The target is small ribosomal subunit protein bS6 from a Deltaproteobacteria bacterium: MLRDYESMVLVTPDLDPEGAKGVIEEIRELVGSAGGEVVRVEEWGLRDLAYPIRKKTRAYYFVLYFRAPGDFVREYERALELKEPVLRYLTIRLEKGIPEPQGEETCSTSTG

The starting design is a 66-residue minibinder: QKFPSREEAEKILKEYFKKYGIEVDFNDKEQLKELAKNLSELRSNLSKEQYIFFKIYVFHFYMELQ

Here is the predicted structure of the unmutated complex.
Amino acid sequence: MLRDYESMVLVTPDLDPEGAKGVIEEIRELVGSAGGEVVRVEEWGLRDLAYPIRKKTRAYYFVLYFRAPGDFVREYERALELKEPVLRYLTIRLEKGIPEPQGEETCSTSTG
Amino acid sequence: QKFPSREEAEKILKEYFKKYGIEVDFNDKEQLKELAKNLSELRSNLSKEQYIFFKIYVFHFYMELQ
């Protein structure tokens, strides 16, 4: 049975944007190998960290929304621990489904 | 842009979640993980910038409890 997950993944600033996206593609393949699927990736860009991690003060922030078997999450996290470019991650299970993208759907009146 | 202090960020999050009747012990990893889930479920009620800010704060609070 597939479950919905959200996983925030911080990638080292030492990579260029294409390199950072390459790390995400590896994670997509990992999820696919377990019979799951990455439904969406939100790229929040290169942003400051609240405190230094491995002497880095910034990181690429990615949020992955994916479906996977419920018992896969431990293997997913173990695999992320082995990826040198991944600084930190936090994975949660979504009980109300993967949220729809918001705020950028149209040329709304909320932007000038 | 600089992050607020932990105490300031806790206050901001507490004030926001108070209107949804959600209280969180910021020294409890399980409650912080639940807060991250609640944020995801309330995403439609937040602007994109608010959502990003709140998720990043909760993420760092969770990591600090190790």
């Amino acid at each position: 049975m597939l479950r919905d997950y959200e996983s925030m993944v911080l990638v080292t600033p030492d990579l260029d944007p294409e390199g950072a996206k390459g790390v995400i593609e590896e994670i997509r393949e990992l999820v696919g190998s377990a019979g799951g699927e990455v439904v969406r990736v939100e790229e929040w860009g290169l942003r400051d960290l609240a405190y230094p991690i491995r002497k880095k003060t910034r990181a690429y922030y990615f949020v992955l929304y994916f479906r996977a078997p419920g018992d896969f999450v431990r293997e997913y996290e173990r695999a992320l621990e082995l990826k040198e470019p991944v600084l930190r991650y936090l994975t949660i299970r979504l009980e109300k489904g993967i949220p729809e993208p918001q705020g950028e759907e149209t040329c709304s009146t909320s932007t000038g | 842009q600089k992050f607020p202090s932990r105490e300031e960020a806790e206050k901001i999050l507490k004030e926001y979640f108070k209107k949804y009747g959600i209280e969180v012990d910021f020294n409890d990893k399980e409650q912080l993980k639940e807060l991250a889930k609640n944020l995801s479920e309330l995403r439609s009620n937040l602007s994109k910038e608010q959502y990003i800010f709140f998720k990043i704060y909760v993420f760092h609070f969770y990591m600090e409890l190790q």

The site is a surface of target strands and the loops beside them. It offers nonpolar side chains, including M8, L10, W44, L90 and I92, with charged ones such as E6, E42 and R47 among them. The binder meets it with helix 2, helix 3 and a loop near its N-terminus. All structures and effects on binding described here are computed rather than measured. Each trial mutates the incumbent, the best design so far, and is compared with it.

Trial 1 changes S to Q at position 44, in helix 2, where the serine only grazes target Q102. When this mutation is introduced, the predicted complex is about as tight as before, and the starting design remains the incumbent. The longer glutamine does rest against Q102, but contact between flexible polar groups probably buries too little to matter.

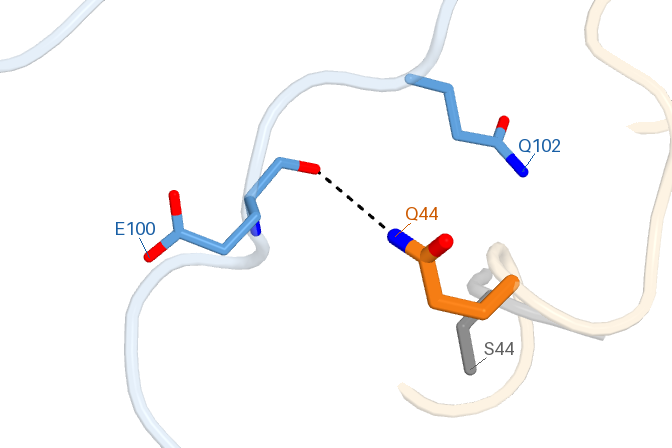
S to Q at position 44 near target E100 and Q102, with the old side chain gray, the new one orange and target residues blue. Each close-up shows one of several predicted models, with close polar atoms joined by dashes; some don't hold up in repeat predictions, and the text doesn't count them.

Trial 2 pairs F to V at position 3 with K to V at position 55. The loop residue F3 lies against target D48, L49 and A50, while K55, in helix 3, forms a salt bridge with target E6 and leans on W44. When you put both valines into the binder, predicted affinity falls sharply, and they are discarded. V3 reaches only A50, and V55 touches M8 and W44 but offers E6 nothing. Binder Y57 gains contact with target A50, while binder K33 leaves target I92 and binder S40 loses its hydrogen bond to E6. Stranding that carboxylate may be costly, though either mutation could be responsible.

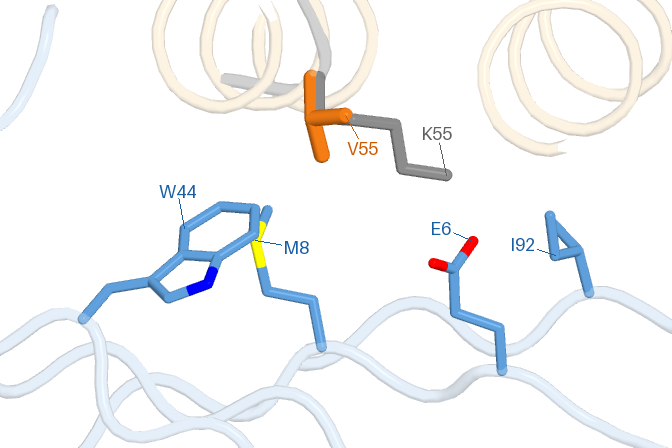
K to V at position 55, with target E6, M8, W44 and I92.

Trial 3 changes S to T at position 40, where the helix 2 serine hydrogen-bonds to target E6. The calculations indicate that the mutation favors complex formation, and this design becomes the incumbent. T40 keeps the hydrogen bond and also nestles against target L94 and P99. Its extra methyl group likely adds nonpolar contact while the hydroxyl goes on serving the glutamate.

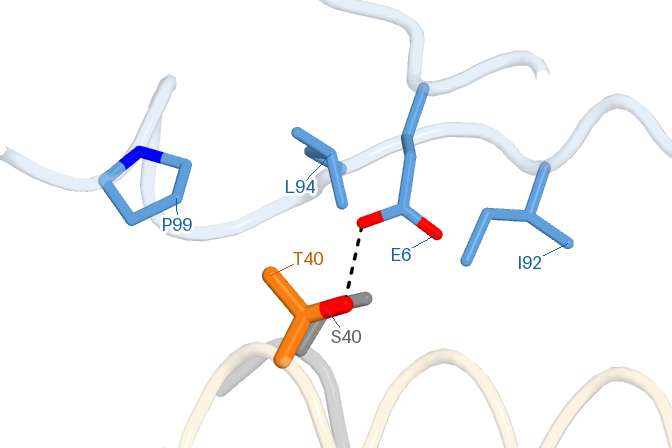
S to T at position 40, with target E6, I92, L94 and P99.

Trial 4 changes L to A at position 46, a loop residue whose backbone hydrogen-bonds to target Q102. With alanine introduced, the modelled complex is essentially no different, so the incumbent stays. The bond survives, as one would expect of a contact that does not use the side chain.

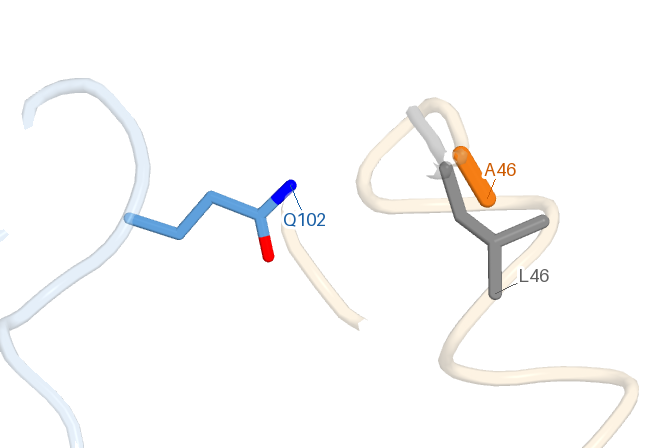
L to A at position 46, with target Q102.

Trial 5 changes K to R at position 37, where the helix 2 lysine forms a salt bridge with target E95. When you put arginine here, predicted affinity holds, and the lysine is kept. R37 hydrogen-bonds to the backbone of target R93 instead, and binder T40 slips off target L94. The original salt bridge appears to be replaceable.

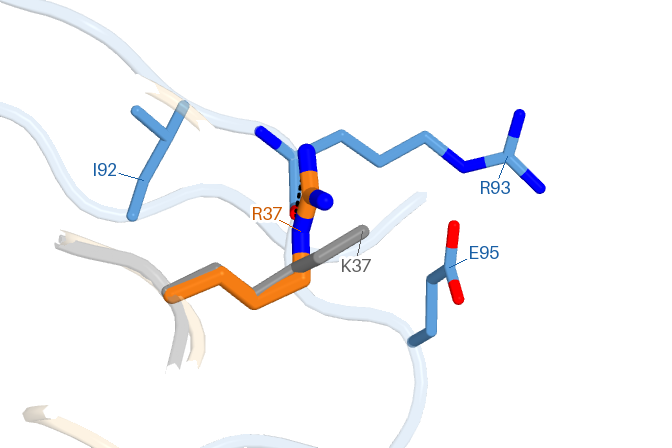
K to R at position 37, with target I92, R93 and E95.

Trial 6 combines F to A at position 59 with Q to M at position 66. From helix 3, F59 covers target M8, L10, R88, Y89 and L90, whereas the terminal Q66 has no lasting contact. The calculations indicate that the pair disfavors complex formation, and it is dropped. A59 retains only M8, and M66 just brushes target Y89. Removing a ring from that largely nonpolar patch is the likelier cause, although neither mutation is tested alone.

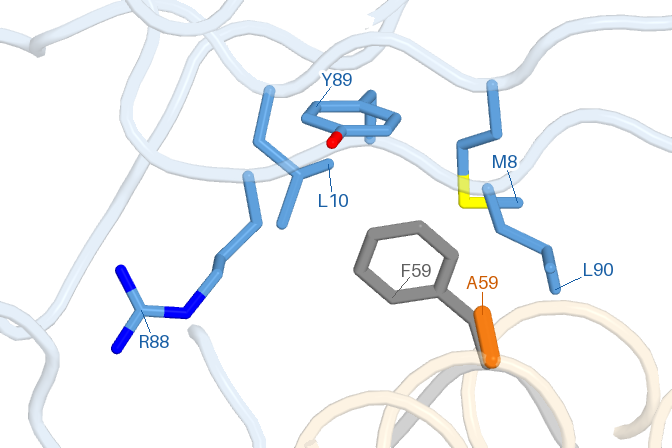
F to A at position 59, with target M8, L10, R88, Y89 and L90.

Trial 7 changes M to N at position 63, where the helix 3 methionine rests on target R88. When asparagine is introduced, the predicted complex is tighter, and the new incumbent carries both T40 and N63. The asparagine stays against R88 and adds a hydrogen bond to the backbone of target Y89. A short amide may suit this polar spot better than methionine does, though the bond itself need not be the cause.

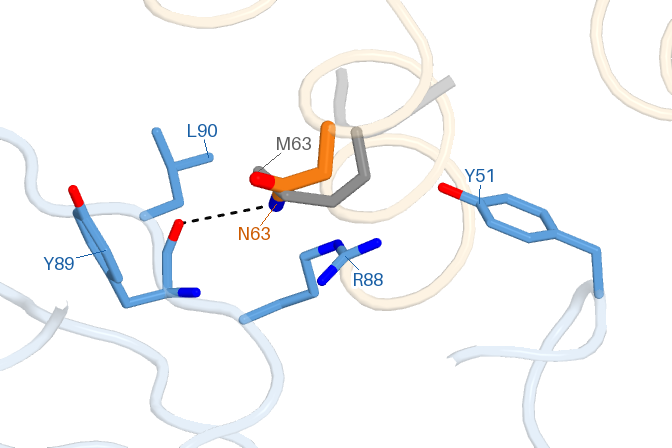
M to N at position 63, with target Y51, R88, Y89 and L90.

Trial 8 changes H to N at position 60, in helix 3. The histidine lies against target L49, A50 and Y51, and hydrogen-bonds to target Y61 and, through its backbone, to target Y51. When you put asparagine here, predicted affinity falls, and the incumbent stands. N60 keeps only its packing against target Y51. Hydrogen bonds from binder R43 to target E100 and Q102, and from binder E64 to target Y51, also disappear. The small amide probably covers this target loop less well than a ring.

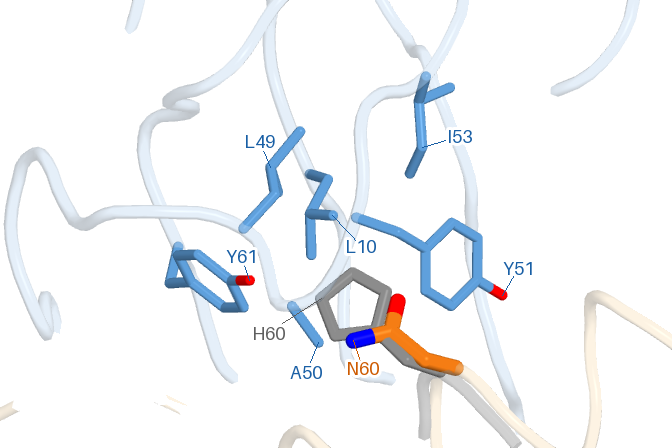
H to N at position 60, with target L49, A50, Y51 and Y61.

Trial 9 combines Q to F at position 50 with H to N at position 60. Q50, in helix 3, makes no persistent target contact, and H60 sits against target L49, A50, Y51 and Y61 as before. The calculations indicate that the pair strongly disfavors complex formation, so neither is kept. N60 touches target A50 and Y51, while F50 finds no partner. Binder E41 loses a salt bridge to target K96, binder I52 leaves target R47, and binder N63 loses its hydrogen bond. The drop exceeds that for N60 alone, suggesting an added penalty from F50 that direct contacts do not explain.

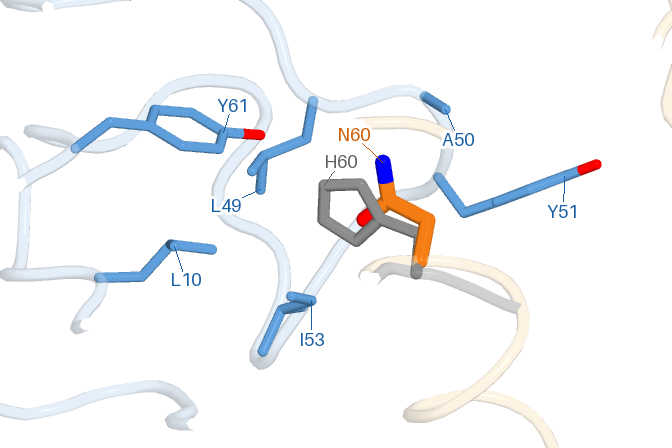
H to N at position 60 in the double mutant, with target L49, A50, Y51 and Y61.

Trial 10 pairs F to R at position 3 with R to V at position 43. In the incumbent, F3 touches target D48. R43, in helix 2, lies on target P99 and hydrogen-bonds to the backbone of E100 and, through its own backbone, to Q102. When both mutations are introduced, the complex is predicted to be far weaker, and they are discarded. No reliable binding geometry emerges, so there are no new contacts to interpret and no way to divide the blame.

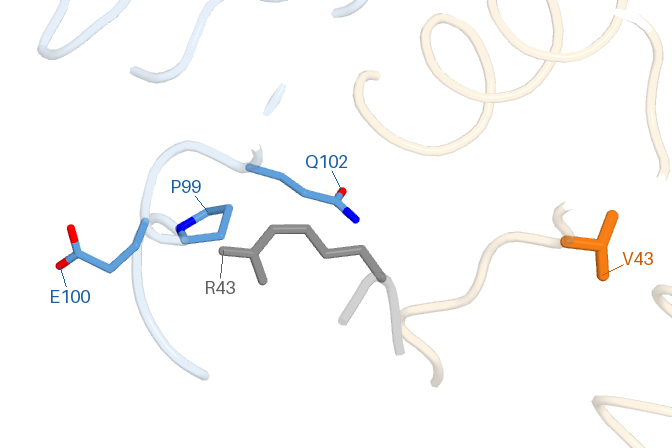
R to V at position 43, laid onto the earlier design's pose, with target P99, E100 and Q102.

Trial 11 changes K to P at position 37, the lysine paired with target E95. When you put proline here, predicted affinity falls steeply, and the incumbent stays. P37 touches target I92, the salt bridge is gone, and binder N63 loses its bond to target Y89. Since arginine gives up the same bridge without penalty, the likelier problem is that proline, which lacks a backbone NH, distorts helix 2.

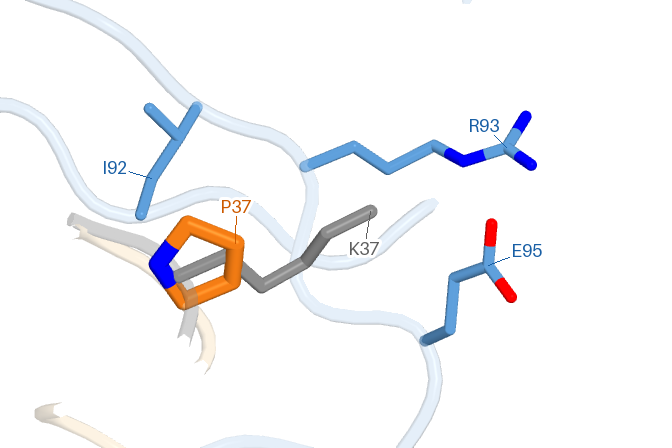
K to P at position 37, with target I92, R93 and E95.

Trial 12 makes two mutations in helix 2, A to H at position 36 and R to E at position 43. A36 touches target I92, and R43 engages target P99, E100 and Q102. The calculations indicate that the pair is roughly neutral toward complex formation, and it is not adopted. H36 reaches target M8 and L90, and binder K37 picks up I92. E43 gives up the arginine's contacts and sits near the like-charged target E42, while binder L46 and N63 lose their hydrogen bonds. New packing may offset those losses, or R43 may matter less than its contacts suggest.

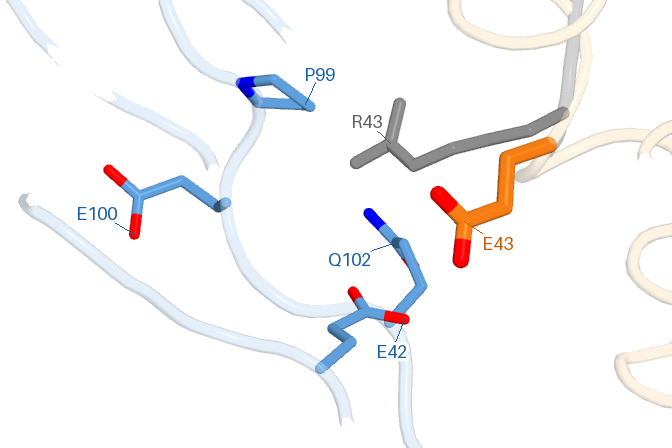
R to E at position 43, with target E42, P99, E100 and Q102.

Trial 13 combines F to V at position 3 with I to M at position 52. F3 touches target D48, and I52, in helix 3, lies against target W44 and R47. With both introduced, the predicted complex is about as tight, so the incumbent stays. V3 hardly reaches D48, and M52 keeps only W44. Tolerance of V3 here points toward V55 as the trouble in trial 2, although the backgrounds differ.

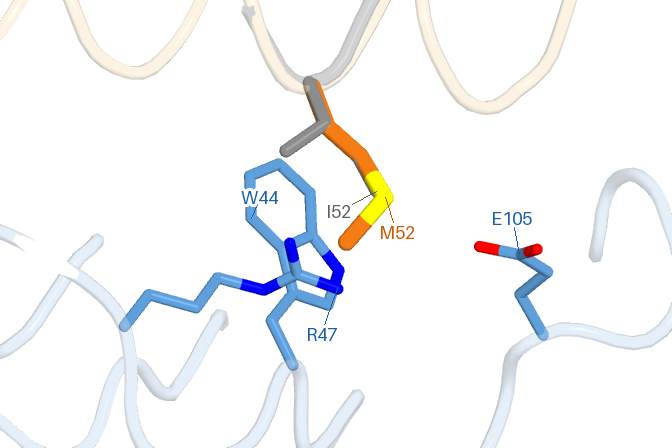
I to M at position 52, with target W44, R47 and E105.

Trial 14 changes Y to F at position 62, where the helix 3 tyrosine rests on target L90. When you put phenylalanine here, predicted affinity holds, and the tyrosine stays. F62 makes the same contact, which suggests that the ring supplies it and the hydroxyl adds little.

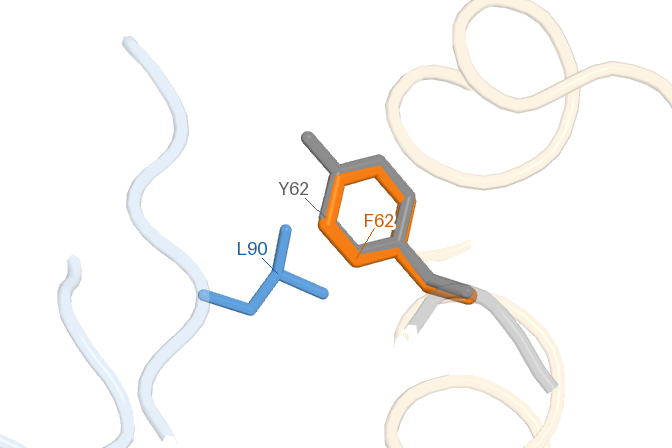
Y to F at position 62, with target L90.

Trial 15 pairs K to L at position 37 with K to Y at position 55. K37 forms a salt bridge with target E95, and K55 forms one with target E6 while lying against M8 and W44. The calculations indicate that the pair is about neutral toward complex formation, and both lysines stay. L37 spreads over target I92, L94 and E95. Y55 hydrogen-bonds to E6 and packs against it, M8 and W44. Binder T40 also presses on E6, while binder A36 leaves I92 and binder N63 loses its hydrogen bond. Packing and a hydroxyl seem able to stand in for the charges. Unlike valine, tyrosine still gives E6 a polar partner.

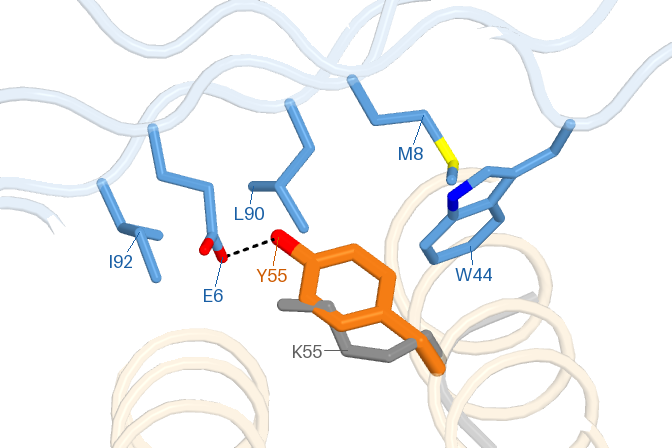
K to Y at position 55, with target E6, M8, W44, L90 and I92.

Trial 16 changes I to V at position 56, where the helix 3 isoleucine touches target W44 and Y61. When valine is introduced, the modelled complex is much the same, and the incumbent stands. V56 reaches both aromatic residues, so the extra carbon of isoleucine appears dispensable.

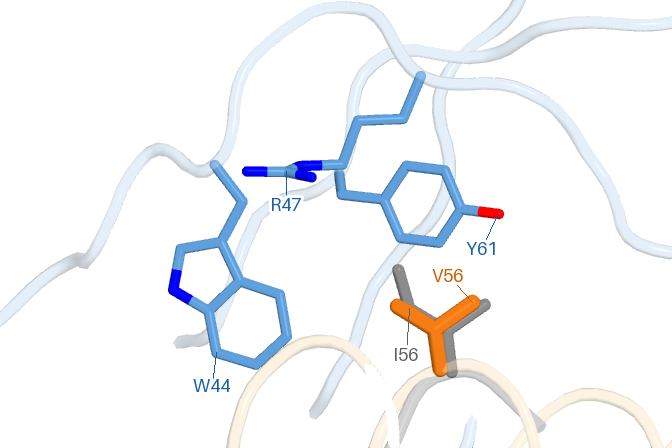
I to V at position 56, with target W44, R47 and Y61.

Trial 17 changes I to L at position 52, which lies against target W44 and R47. When you put leucine here, predicted affinity holds, and the isoleucine is retained. Like methionine, L52 keeps only W44. Binder R43 and L46 also lose their hydrogen bonds in the stretch from target E100 to Q102, suggesting that these bonds and the R47 contact contribute little.

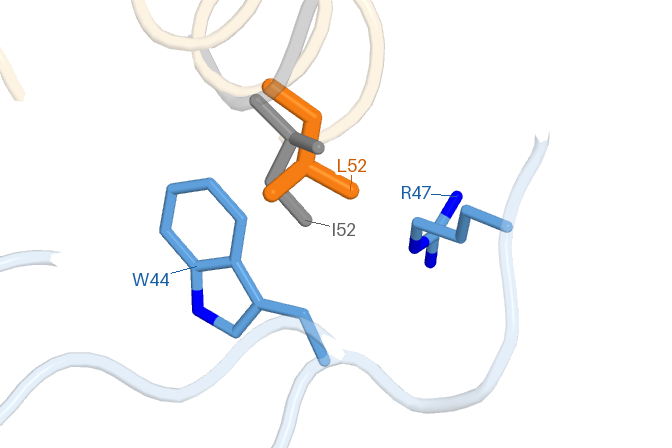
I to L at position 52, with target W44 and R47.

Trial 18 makes two mutations in helix 3, Y to H at position 51 and H to F at position 60. Binder Y51 rests on target W44, while H60 lies against target L49, A50 and Y51 and hydrogen-bonds to target Y51 and Y61. The calculations indicate that the pair favors complex formation, and both mutations join T40 and N63 in the incumbent. H51 only skims target W44 and Q102. F60 packs against target A50 and Y51 without the histidine's hydrogen bonds, and binder N63 loses its bond to target Y89. A nonpolar ring may suit this loop, which would fit the poor showing of asparagine at position 60. The contacts alone do not explain the gain, however, and neither mutation can be credited separately.

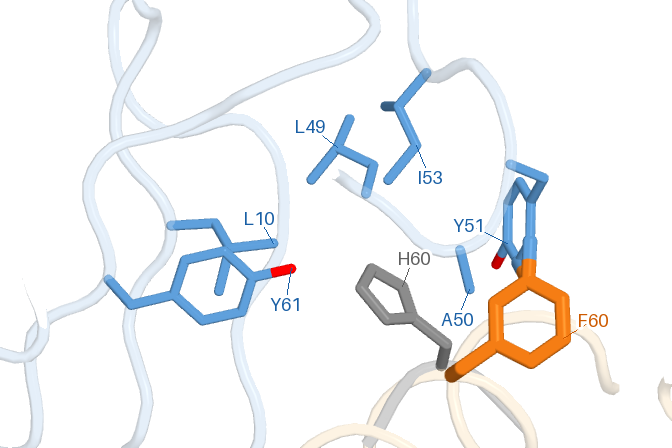
H to F at position 60, with target L49, A50, Y51 and Y61.

Trial 19 changes K to P at position 29, a helix 2 residue with no lasting target contact. When proline is introduced, the predicted complex is about as tight, and the incumbent stays. P29 also stays clear of the target, though binder F60 gains contact with target I53. Proline is probably tolerated because this position lies near the start of the helix, where it is less disruptive than at position 37.

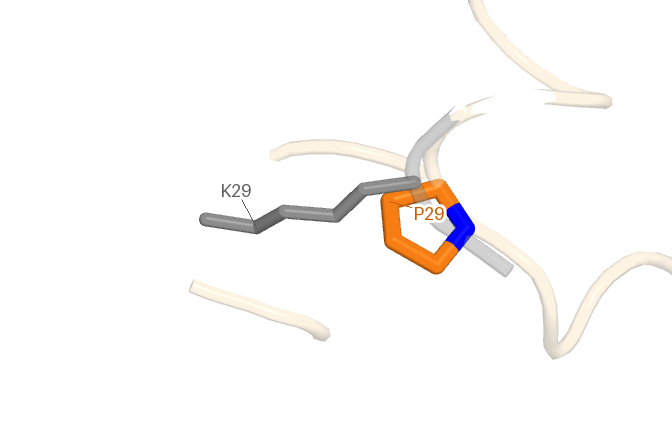
K to P at position 29, with no target residue close enough to be drawn.

The best design overall comes from trial 18 and carries T40, H51, F60 and N63. It has a confidently modelled interface and is predicted to bind far better than the starting design: QKFPSREEAEKILKEYFKKYGIEVDFNDKEQLKELAKNLTELRSNLSKEQHIFFKIYVFFFYNELQ

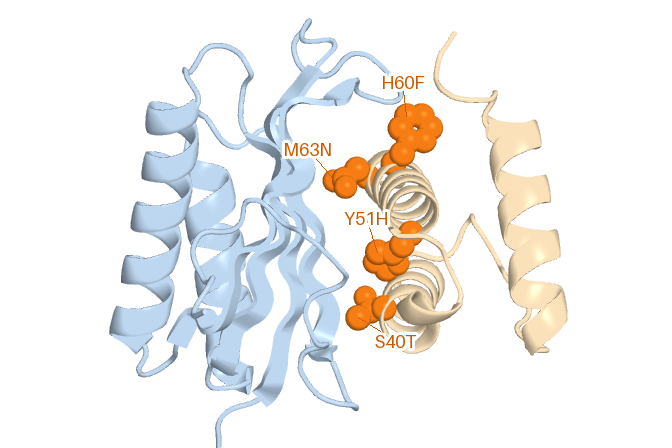
The whole final complex, with the target pale blue, the binder pale orange and the side chains that differ from the start as orange spheres.

For this target, the predictions favor a helix 3 that lays rings on the nonpolar surfaces. Binder F59 covers target M8, L10 and R88 through L90, and position 60 suits a ring against target A50 and Y51, with phenylalanine doing best in the company of H51. Either tyrosine or phenylalanine at position 62 serves target L90. Binder positions 52 and 56, near target W44 and Y61, accept modest changes among nonpolar side chains. At position 63, beside target R88, asparagine is preferred to methionine, even though its hydrogen bond does not persist.

The predictions also favor polar partners for target E6. Threonine at binder position 40 supplies one while packing against target L94 and P99. Lysine at position 55 supplies another, and tyrosine is tolerated there alongside L37. The salt bridge to target E95 and the contacts around target Q102 appear more negotiable.

The changes they disfavor are proline within helix 2 at position 37 and asparagine at position 60, especially with F50. The pairs V3 with V55, R3 with V43, and A59 with M66 are also predicted to weaken binding, though none of those mutations is tested alone.